# Substitutions in a nanobody against an NADH:quinone oxidoreductase

The surface this nanobody covers combines a charged helix, the loop and strand that follow it, and an aromatic loop from much later in the chain. It belongs to an FMN-dependent NADH:quinone oxidoreductase from Pseudomonadota. All structures and binding outcomes here are computed predictions, untested by experiment.

Target sequence: MKTLAIDSSMMGQHSVSRQLMRYFIERDQSEIKYRNLVEENPAHLSLEFIEKNTIDNSMIDETTYQINLSKIYLNEFLEAERLVIAAPMYNFSIPSVLKAWIDRIMIAGKTFKYTEQGPIGLAGEKKVYIISTRGGEYEILPSLKAMDHQENYLVTVFNFLGIHDIRFIRAEGVNRGKDKKLAAINQAYQQIDKIVSMEWEYPGSFSNQGRGDHSNLKSDSQKSCMSCC

Starting nanobody: DVQLVESGGGLVQAGGSLRLSCAASGFTFEVLADYWGRQAPGKGREWVSFIVSQDGSTAYASSVKGRFTISRDNAKNTLYLQMNNLKPEDTALYYCAKKELEGPQIYNSWGQGTQVTVSS

Structure prediction before any mutation:
Amino acid sequence: MKTLAIDSSMMGQHSVSRQLMRYFIERDQSEIKYRNLVEENPAHLSLEFIEKNTIDNSMIDETTYQINLSKIYLNEFLEAERLVIAAPMYNFSIPSVLKAWIDRIMIAGKTFKYTEQGPIGLAGEKKVYIISTRGGEYEILPSLKAMDHQENYLVTVFNFLGIHDIRFIRAEGVNRGKDKKLAAINQAYQQIDKIVSMEWEYPGSFSNQGRGDHSNLKSDSQKSCMSCC
Amino acid sequence: DVQLVESGGGLVQAGGSLRLSCAASGFTFEVLADYWGRQAPGKGREWVSFIVSQDGSTAYASSVKGRFTISRDNAKNTLYLQMNNLKPEDTALYYCAKKELEGPQIYNSWGQGTQVTVSS
């Protein structure tokens, strides 16, 4: 199973969503691609990143980097069979870097298309798990749930792309004291344990080739995309 | 780059014991976990056990739970698998693996494997 793990946590090692993502990647046995969006710093959506999908001599180094990120993000998204997304709530919504990632994967003719009957998702069958963290509590009342533009936005995005198997691993109330934070984390760990793949997946050639490649003497790892950013 | 070398495989009678070793050498990035996996004849690869670097948590496949014990000696940079009450169905090529984090990437390294054969 090919897994794409997207980490949008801004608070570094103090982030609950980052801690829960770390717990997952340490234990999961699938073929994982891990993306730390804060470190990769996808820029705000720009026409250059959508219209230009090739590098030319007039491009500055930052534009070249952003075009390459767009290609990487789209290809990894299309190849993934499962997504695990760490999405802390910031200002009732998703992190800005996660929005930037979404802007790179929502591509007409690739992940959706327009028809006379409206848009159709092209992303294929995928499972999406959202590690959804928040300082407060939003699930306890319908009026509070209505303020949750983080989870509602993500459901809208993935449904538009044709993905309907969307599940939440929630840690709420993480700013409501140490005991409540610990309880929320431990409940989330139990939910993560249910989704961890226990089948050993053979690493694909694009990310997980070992240095002492045992498959053969054709360990030309220069074909790996380690420098394509 | 890390290199992984397994040892301690061999032929053993059912009910016997073996201890596998996996010696690590070379440079490592941040280590997330260490693994034992196996491949039986005519079957795909399966994981057997892992140990998490940060907290020492362990897990086992249901087929080996209670019989196998994973451990690590950080001073020797060596991973172990103690295999007790061996069964013919435990016959496989056993691999160690190391999962590392380098910036945005998860990076797996694999050993060559050591053969374990359990006779009935």

Residues are numbered sequentially along each chain, without an antibody numbering scheme. Each variant is made from the running best, initially the starting nanobody, and compared with it.

## Q54R

Gln54, in the binder's CDR2, only grazes Arg22 and Glu26 on the target helix. With arginine here, predicted binding is stronger, and the variant becomes the running best.

Arg54 forms a salt bridge with target Glu26. That pairing apparently outweighs both the nearby positive charge of target Arg27 and a lost contact between binder Trp110 and target Pro203.

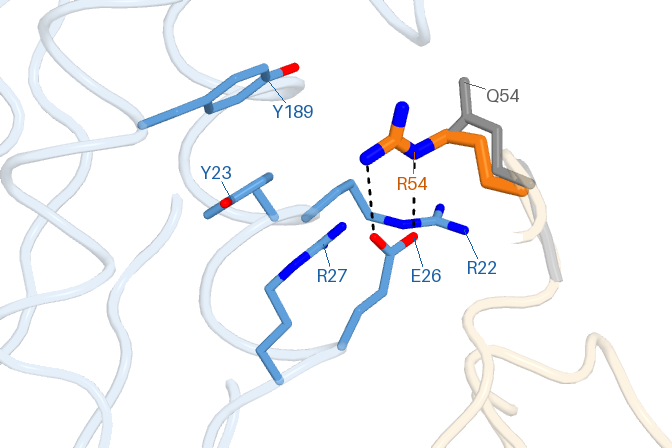
Q54R, with the old side chain gray, the new one orange, and target residues including Arg22, Glu26 and Arg27 blue. Throughout, dashed lines are the polar contacts of just the one model drawn; the text counts only contacts that most of the models share.

## V52H and P104E

In the binder, Val52 of CDR2 rests against target Glu26 and Arg27, and Pro104 of CDR3 against target Glu40. Changing them to histidine and glutamate brings a large predicted loss, and neither is kept.

The model finds no reliable placement for the binder. Crowding at the helix or repulsion from target Glu40 could contribute, but this pair cannot separate them.

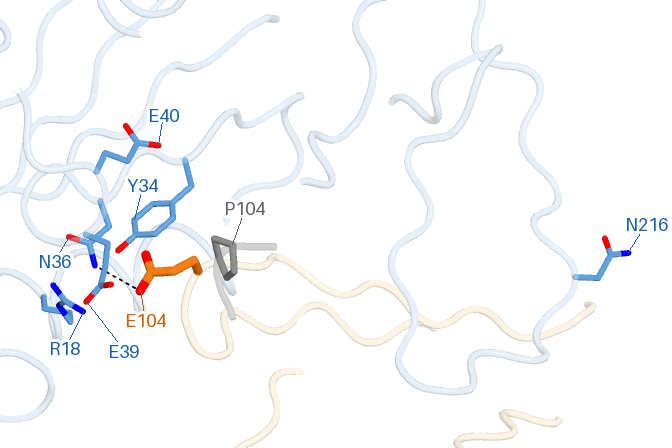
P104E, with target residues including Tyr34, Glu39 and Glu40.

## V52Q

Glutamine alone now replaces binder Val52, beside target Glu26 and Arg27. Predicted affinity decreases sharply, so valine stays.

Again the model cannot settle on a complex. A change at this position is enough to cause that, perhaps because a longer, polar side chain fits poorly against the helix.

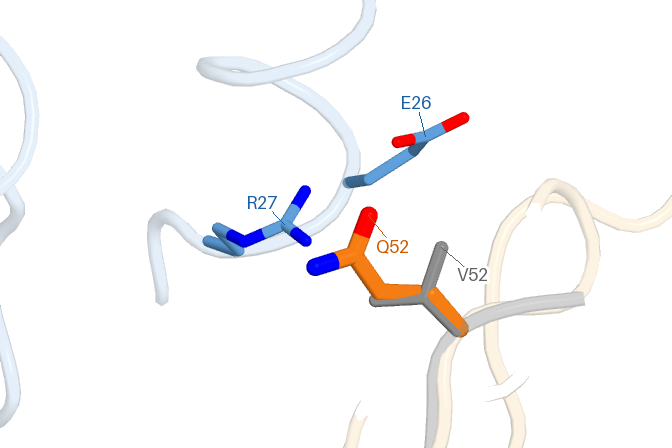
V52Q laid onto the earlier design's pose, beside target Glu26 and Arg27.

## E100T

Glu100, in the binder's CDR3, makes a salt bridge with target Arg211. Threonine in its place gives a predicted gain and is carried forward.

Thr100 has no persistent partner on the target. The binder shifts, and its Arg45 leaves target Tyr202. These contacts do not explain the gain, though they suggest the salt bridge is dispensable.

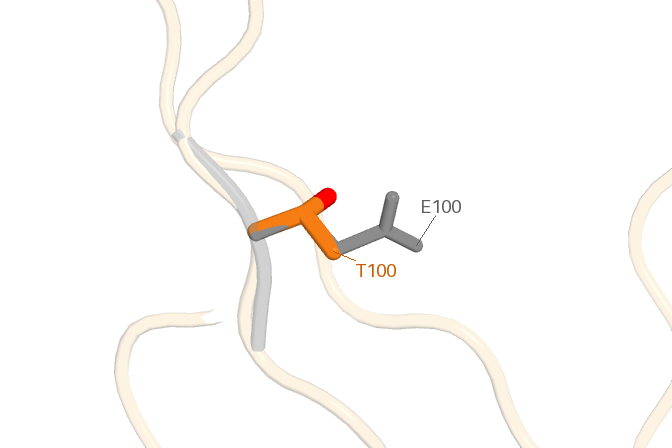
E100T, with the old binder laid onto the new pose and no target residue near enough to draw.

## L32I

Leu32, in the binder's CDR1, lies against target Ile25. With its isomer isoleucine, the nanobody is far less likely to bind, by the model, and leucine is retained.

Ile32 touches target Ile25 and Glu26, and the shifted binder adds contacts with target Trp200 and Tyr202, none of which accounts for the loss. Branching next to the backbone may suit this position poorly.

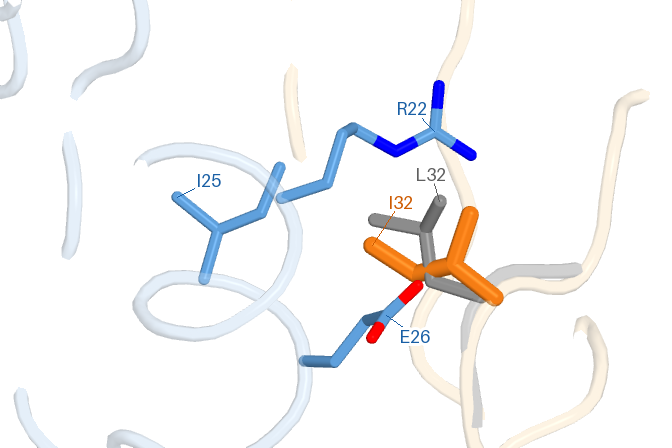
L32I, with the old binder laid onto the new pose, near target Arg22, Ile25 and Glu26.

## V52K

Binder Val52, which now leans on target Glu26, becomes lysine. Predicted binding is weaker, and the running best stands.

Lys52 forms a salt bridge with Glu26, but the binder moves and two others disappear: binder Arg54 to target Glu26, and binder Glu30 to target Arg22. Lysine seems to compete for a charge that already has a partner.

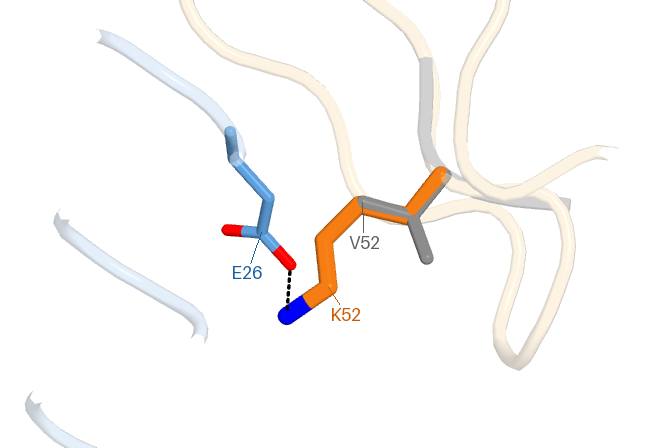
V52K beside target Glu26, with the old binder laid onto the new pose.

## A59V

Ala59, in the binder's CDR2, nestles against target Trp200 and Tyr202. Enlarging it to valine produces a predicted loss, so alanine remains.

In the shifted complex, Val59 has left both rings and merely brushes target Met198. A small side chain probably lets the aromatic loop approach more closely.

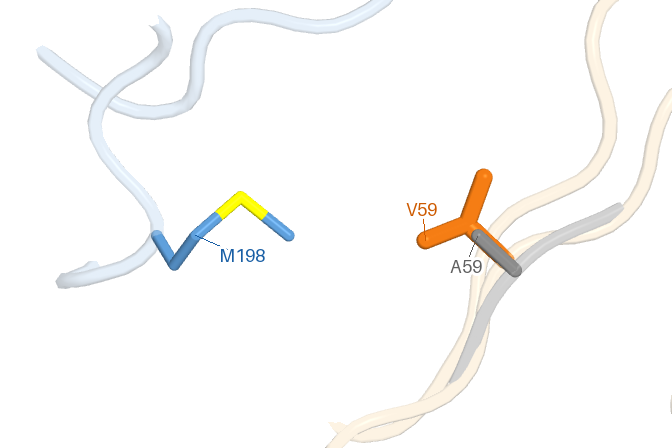
A59V near target Met198, with the old binder laid onto the new pose.

## V52D and T58W

Aspartate replaces binder Val52, which contacts target Glu26, and tryptophan replaces CDR2's Thr58, which skims target Tyr202 and Pro203. Predicted affinity decreases greatly, and both are dropped.

The binder docks differently, with Trp58 against target Cys225. Asp52 pairs with target Arg22 but also sits near the negative charge of Glu26. Either that repulsion or the added bulk could be responsible.

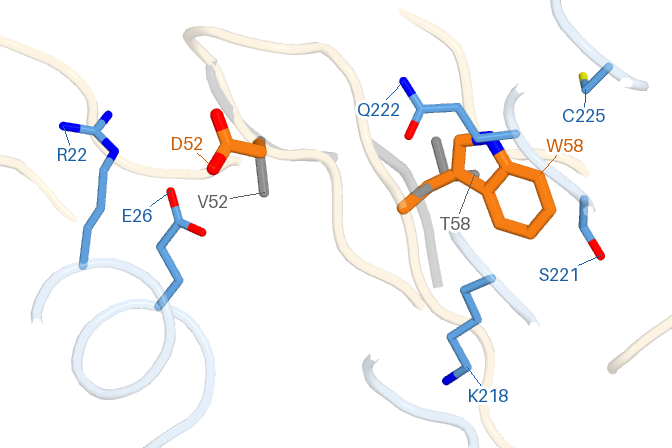
V52D and T58W, with the old binder laid onto the new pose, among target residues including Arg22, Glu26 and Cys225.

## F50N and K99M

The binder's Phe50, in CDR2, lies against target Arg27 and Trp200, while its Lys99, in CDR3, hydrogen-bonds to the backbone of target Ile25 and Asp28. With asparagine and methionine respectively, predicted binding is much weaker, and the pair is set aside.

No dependable complex emerges. One substitution removes an aromatic surface and the other a charged hydrogen-bond donor, and either may matter.

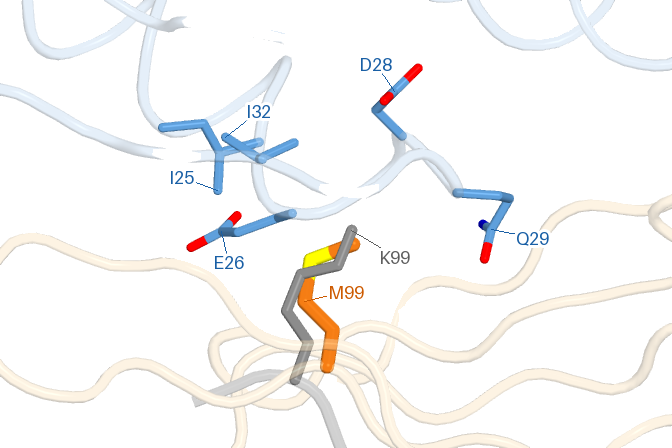
K99M, with target residues including Ile25, Asp28 and Gln29.

## A33S

Ala33, in the binder's CDR1, makes only glancing contact with target Glu26. Serine leaves predicted affinity about the same and is not adopted.

Ser33 hydrogen-bonds to the backbone of Glu26. The bond may simply repay the cost of taking a hydroxyl out of water.

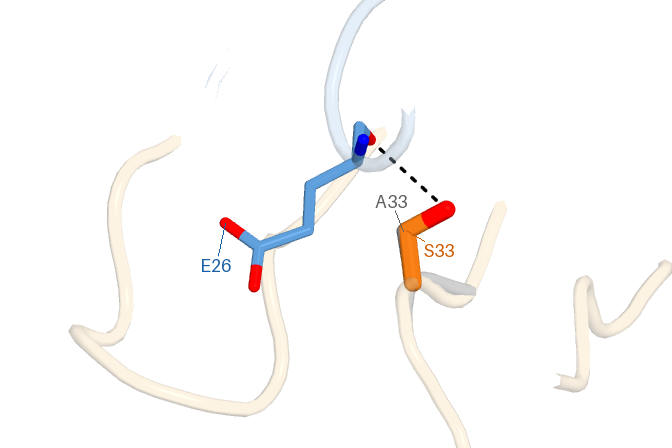
A33S beside target Glu26, with the old binder laid onto the new pose.

## A33H

The same binder alanine, at the edge of target Glu26, now becomes histidine. This variant is less likely to bind, by the model, so Ala33 stays.

His33 hydrogen-bonds to target Gln29 and the Glu26 backbone. However, the binder shifts, its Tyr35 loses contacts with those same residues, and its Lys99 releases target Ile25. The ring appears to displace useful interactions, a cost that new contacts from binder Arg45 do not offset.

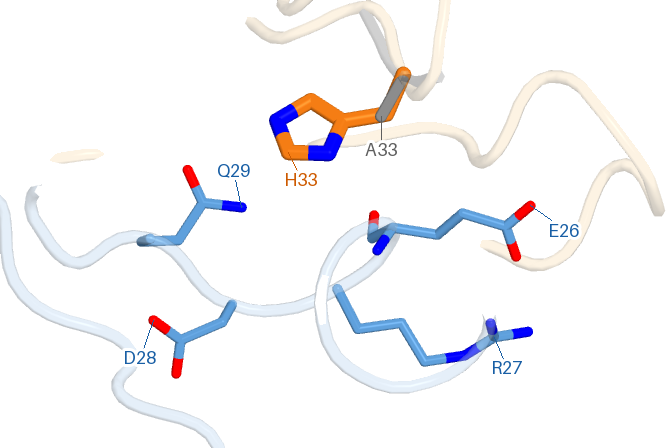
A33H, with the old binder laid onto the new pose, beside target Glu26 through Gln29.

## P104H and Q105T

Binder Pro104 and Gln105, in CDR3, lightly touch Tyr34 and Arg35 on the target strand, and the proline also grazes target Glu40. With histidine and threonine in their places, predicted affinity increases, and both enter the running best.

The pose adjusts, and His104 lies against target Arg35 and hydrogen-bonds to it, while Thr105 has no lasting contact. Histidine's polar ring may suit this strand, and removing proline may free the loop, but neither substitution is tested alone.

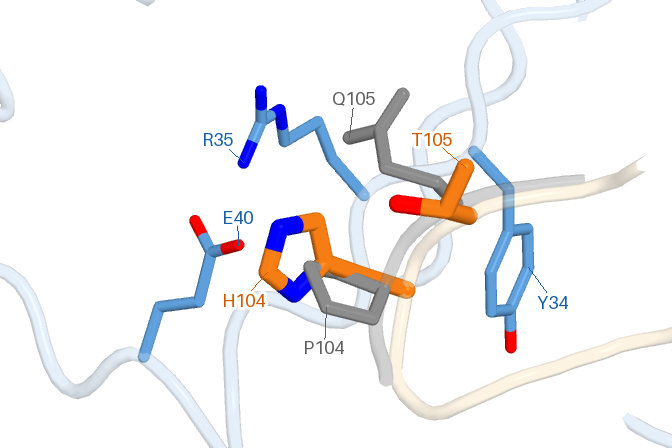
P104H and Q105T, with target Tyr34, Arg35 and Glu40.

## K99R

Binder Lys99, which donates hydrogen bonds to the backbone of target Ile25 and Asp28, becomes arginine. The result is a predicted gain, and the substitution is kept.

Arg99 preserves those bonds and also reaches the backbone of target Gln29 and Ser30. Nearby, binder Ile106 gains a backbone hydrogen bond with target Ile32. The broad guanidinium group probably serves the carbonyls at the helix's end better than lysine's single amino group does.

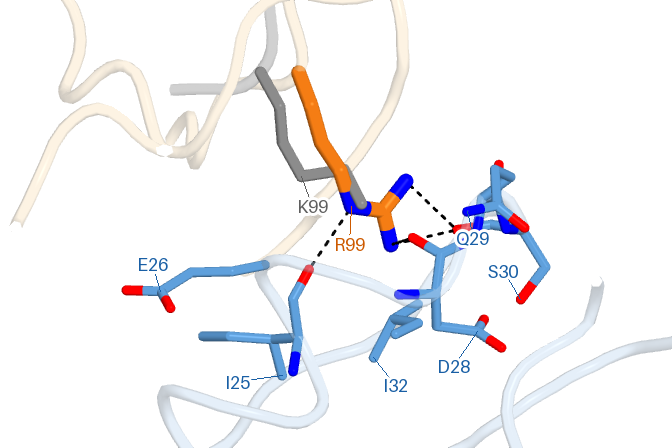
K99R, with target residues including Ile25, Asp28, Gln29 and Ser30.

## E30D and R99G

The binder's Glu30, in CDR1, pairs with target Arg22, and its Arg99 holds the target backbone where the helix ends. Shortening them to aspartate and glycine makes predicted binding far weaker, and the running best is unchanged.

The model cannot place this variant with confidence. Losing arginine's hydrogen bonds is a plausible cause, although aspartate's shorter reach may also contribute.

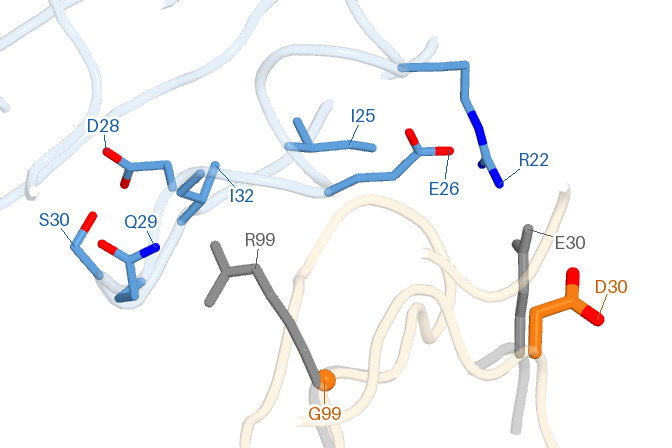
E30D and R99G laid onto the earlier design's pose, with target residues including Arg22, Ile25 and Asp28.

## H104Y

In the running best, binder His104 hydrogen-bonds to target Arg35 and Glu40 and pairs backbone to backbone with target Tyr34. Tyrosine here leads to a predicted loss, so histidine is retained.

Tyr104 keeps the backbone pairing and touches Arg35 and Glu40 but hydrogen-bonds to neither. The binder also shifts, rearranging its contacts with target Trp200. Histidine's ring nitrogens seem to offer something that aromatic bulk cannot replace.

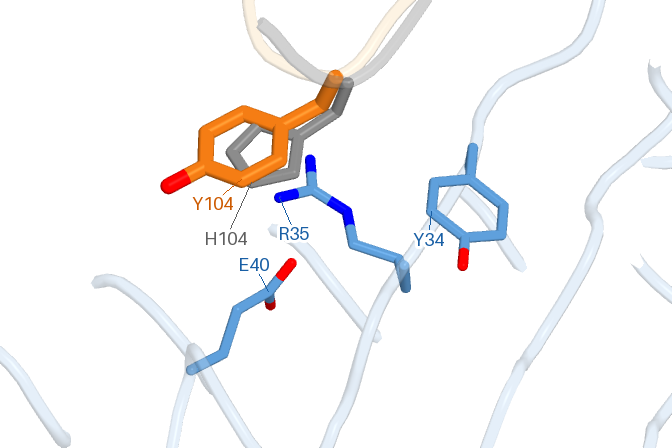
H104Y, with the old binder laid onto the new pose, near target Tyr34, Arg35 and Glu40.

## L32Y

Binder Leu32, now against target Ile25 and Glu26, becomes tyrosine. Predicted binding is essentially unchanged, and leucine stays.

Tyr32 covers the same residues. Since the larger ring is tolerated, isoleucine's poor result more likely reflects shape than size.

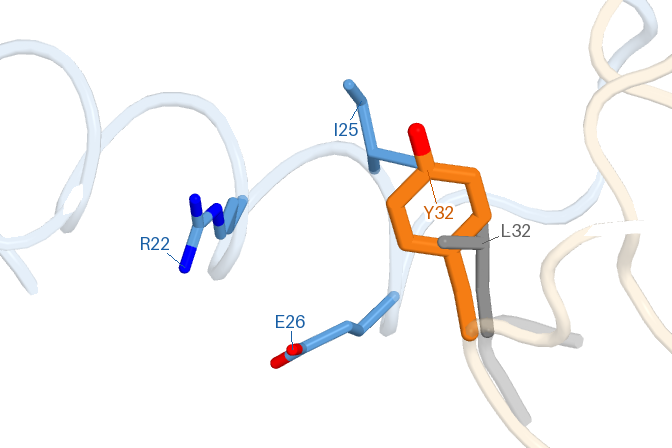
L32Y, with target Arg22, Ile25 and Glu26.

## The resulting design and the target's preferences

The best design overall carries Q54R, K99R, E100T, P104H and Q105T. Its predicted binding is far stronger than the starting nanobody's, and its interface is modelled with confidence.

Final nanobody: DVQLVESGGGLVQAGGSLRLSCAASGFTFEVLADYWGRQAPGKGREWVSFIVSRDGSTAYASSVKGRFTISRDNAKNTLYLQMNNLKPEDTALYYCAKRTLEGHTIYNSWGQGTQVTVSS

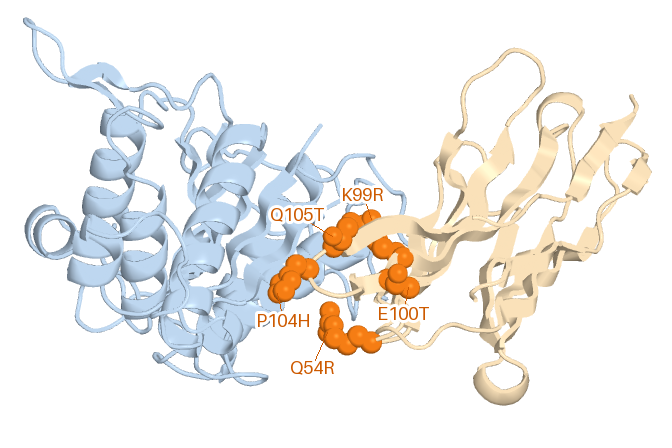
The whole final complex, with the target pale blue, the binder pale orange and the side chains that differ from the start as orange spheres.

Along the target helix, the predictions favor complementary charges: binder Glu30 for target Arg22, and binder Arg54 for target Glu26. Alongside these, they favor compact, nonpolar valine at binder position 52, leucine or tyrosine at 32, and a small residue at 33. Where the helix ends, arginine at binder position 99 is the preferred donor to the target backbone.

On the target strand, the model prefers hydrogen-bonding histidine at binder position 104, with binder Ile106 supplying nonpolar contact. Target Trp200 is met by the binder's aromatic Tyr35, Trp47 and Phe50 and its small Ala59. At binder position 100, threonine is favored over glutamate.

The predictions argue against isoleucine at binder position 32, extra bulk at 33 or 59, long polar side chains at 52, and tyrosine at 104. More generally, they tend to disfavor new contacts that displace existing bonds to the target helix.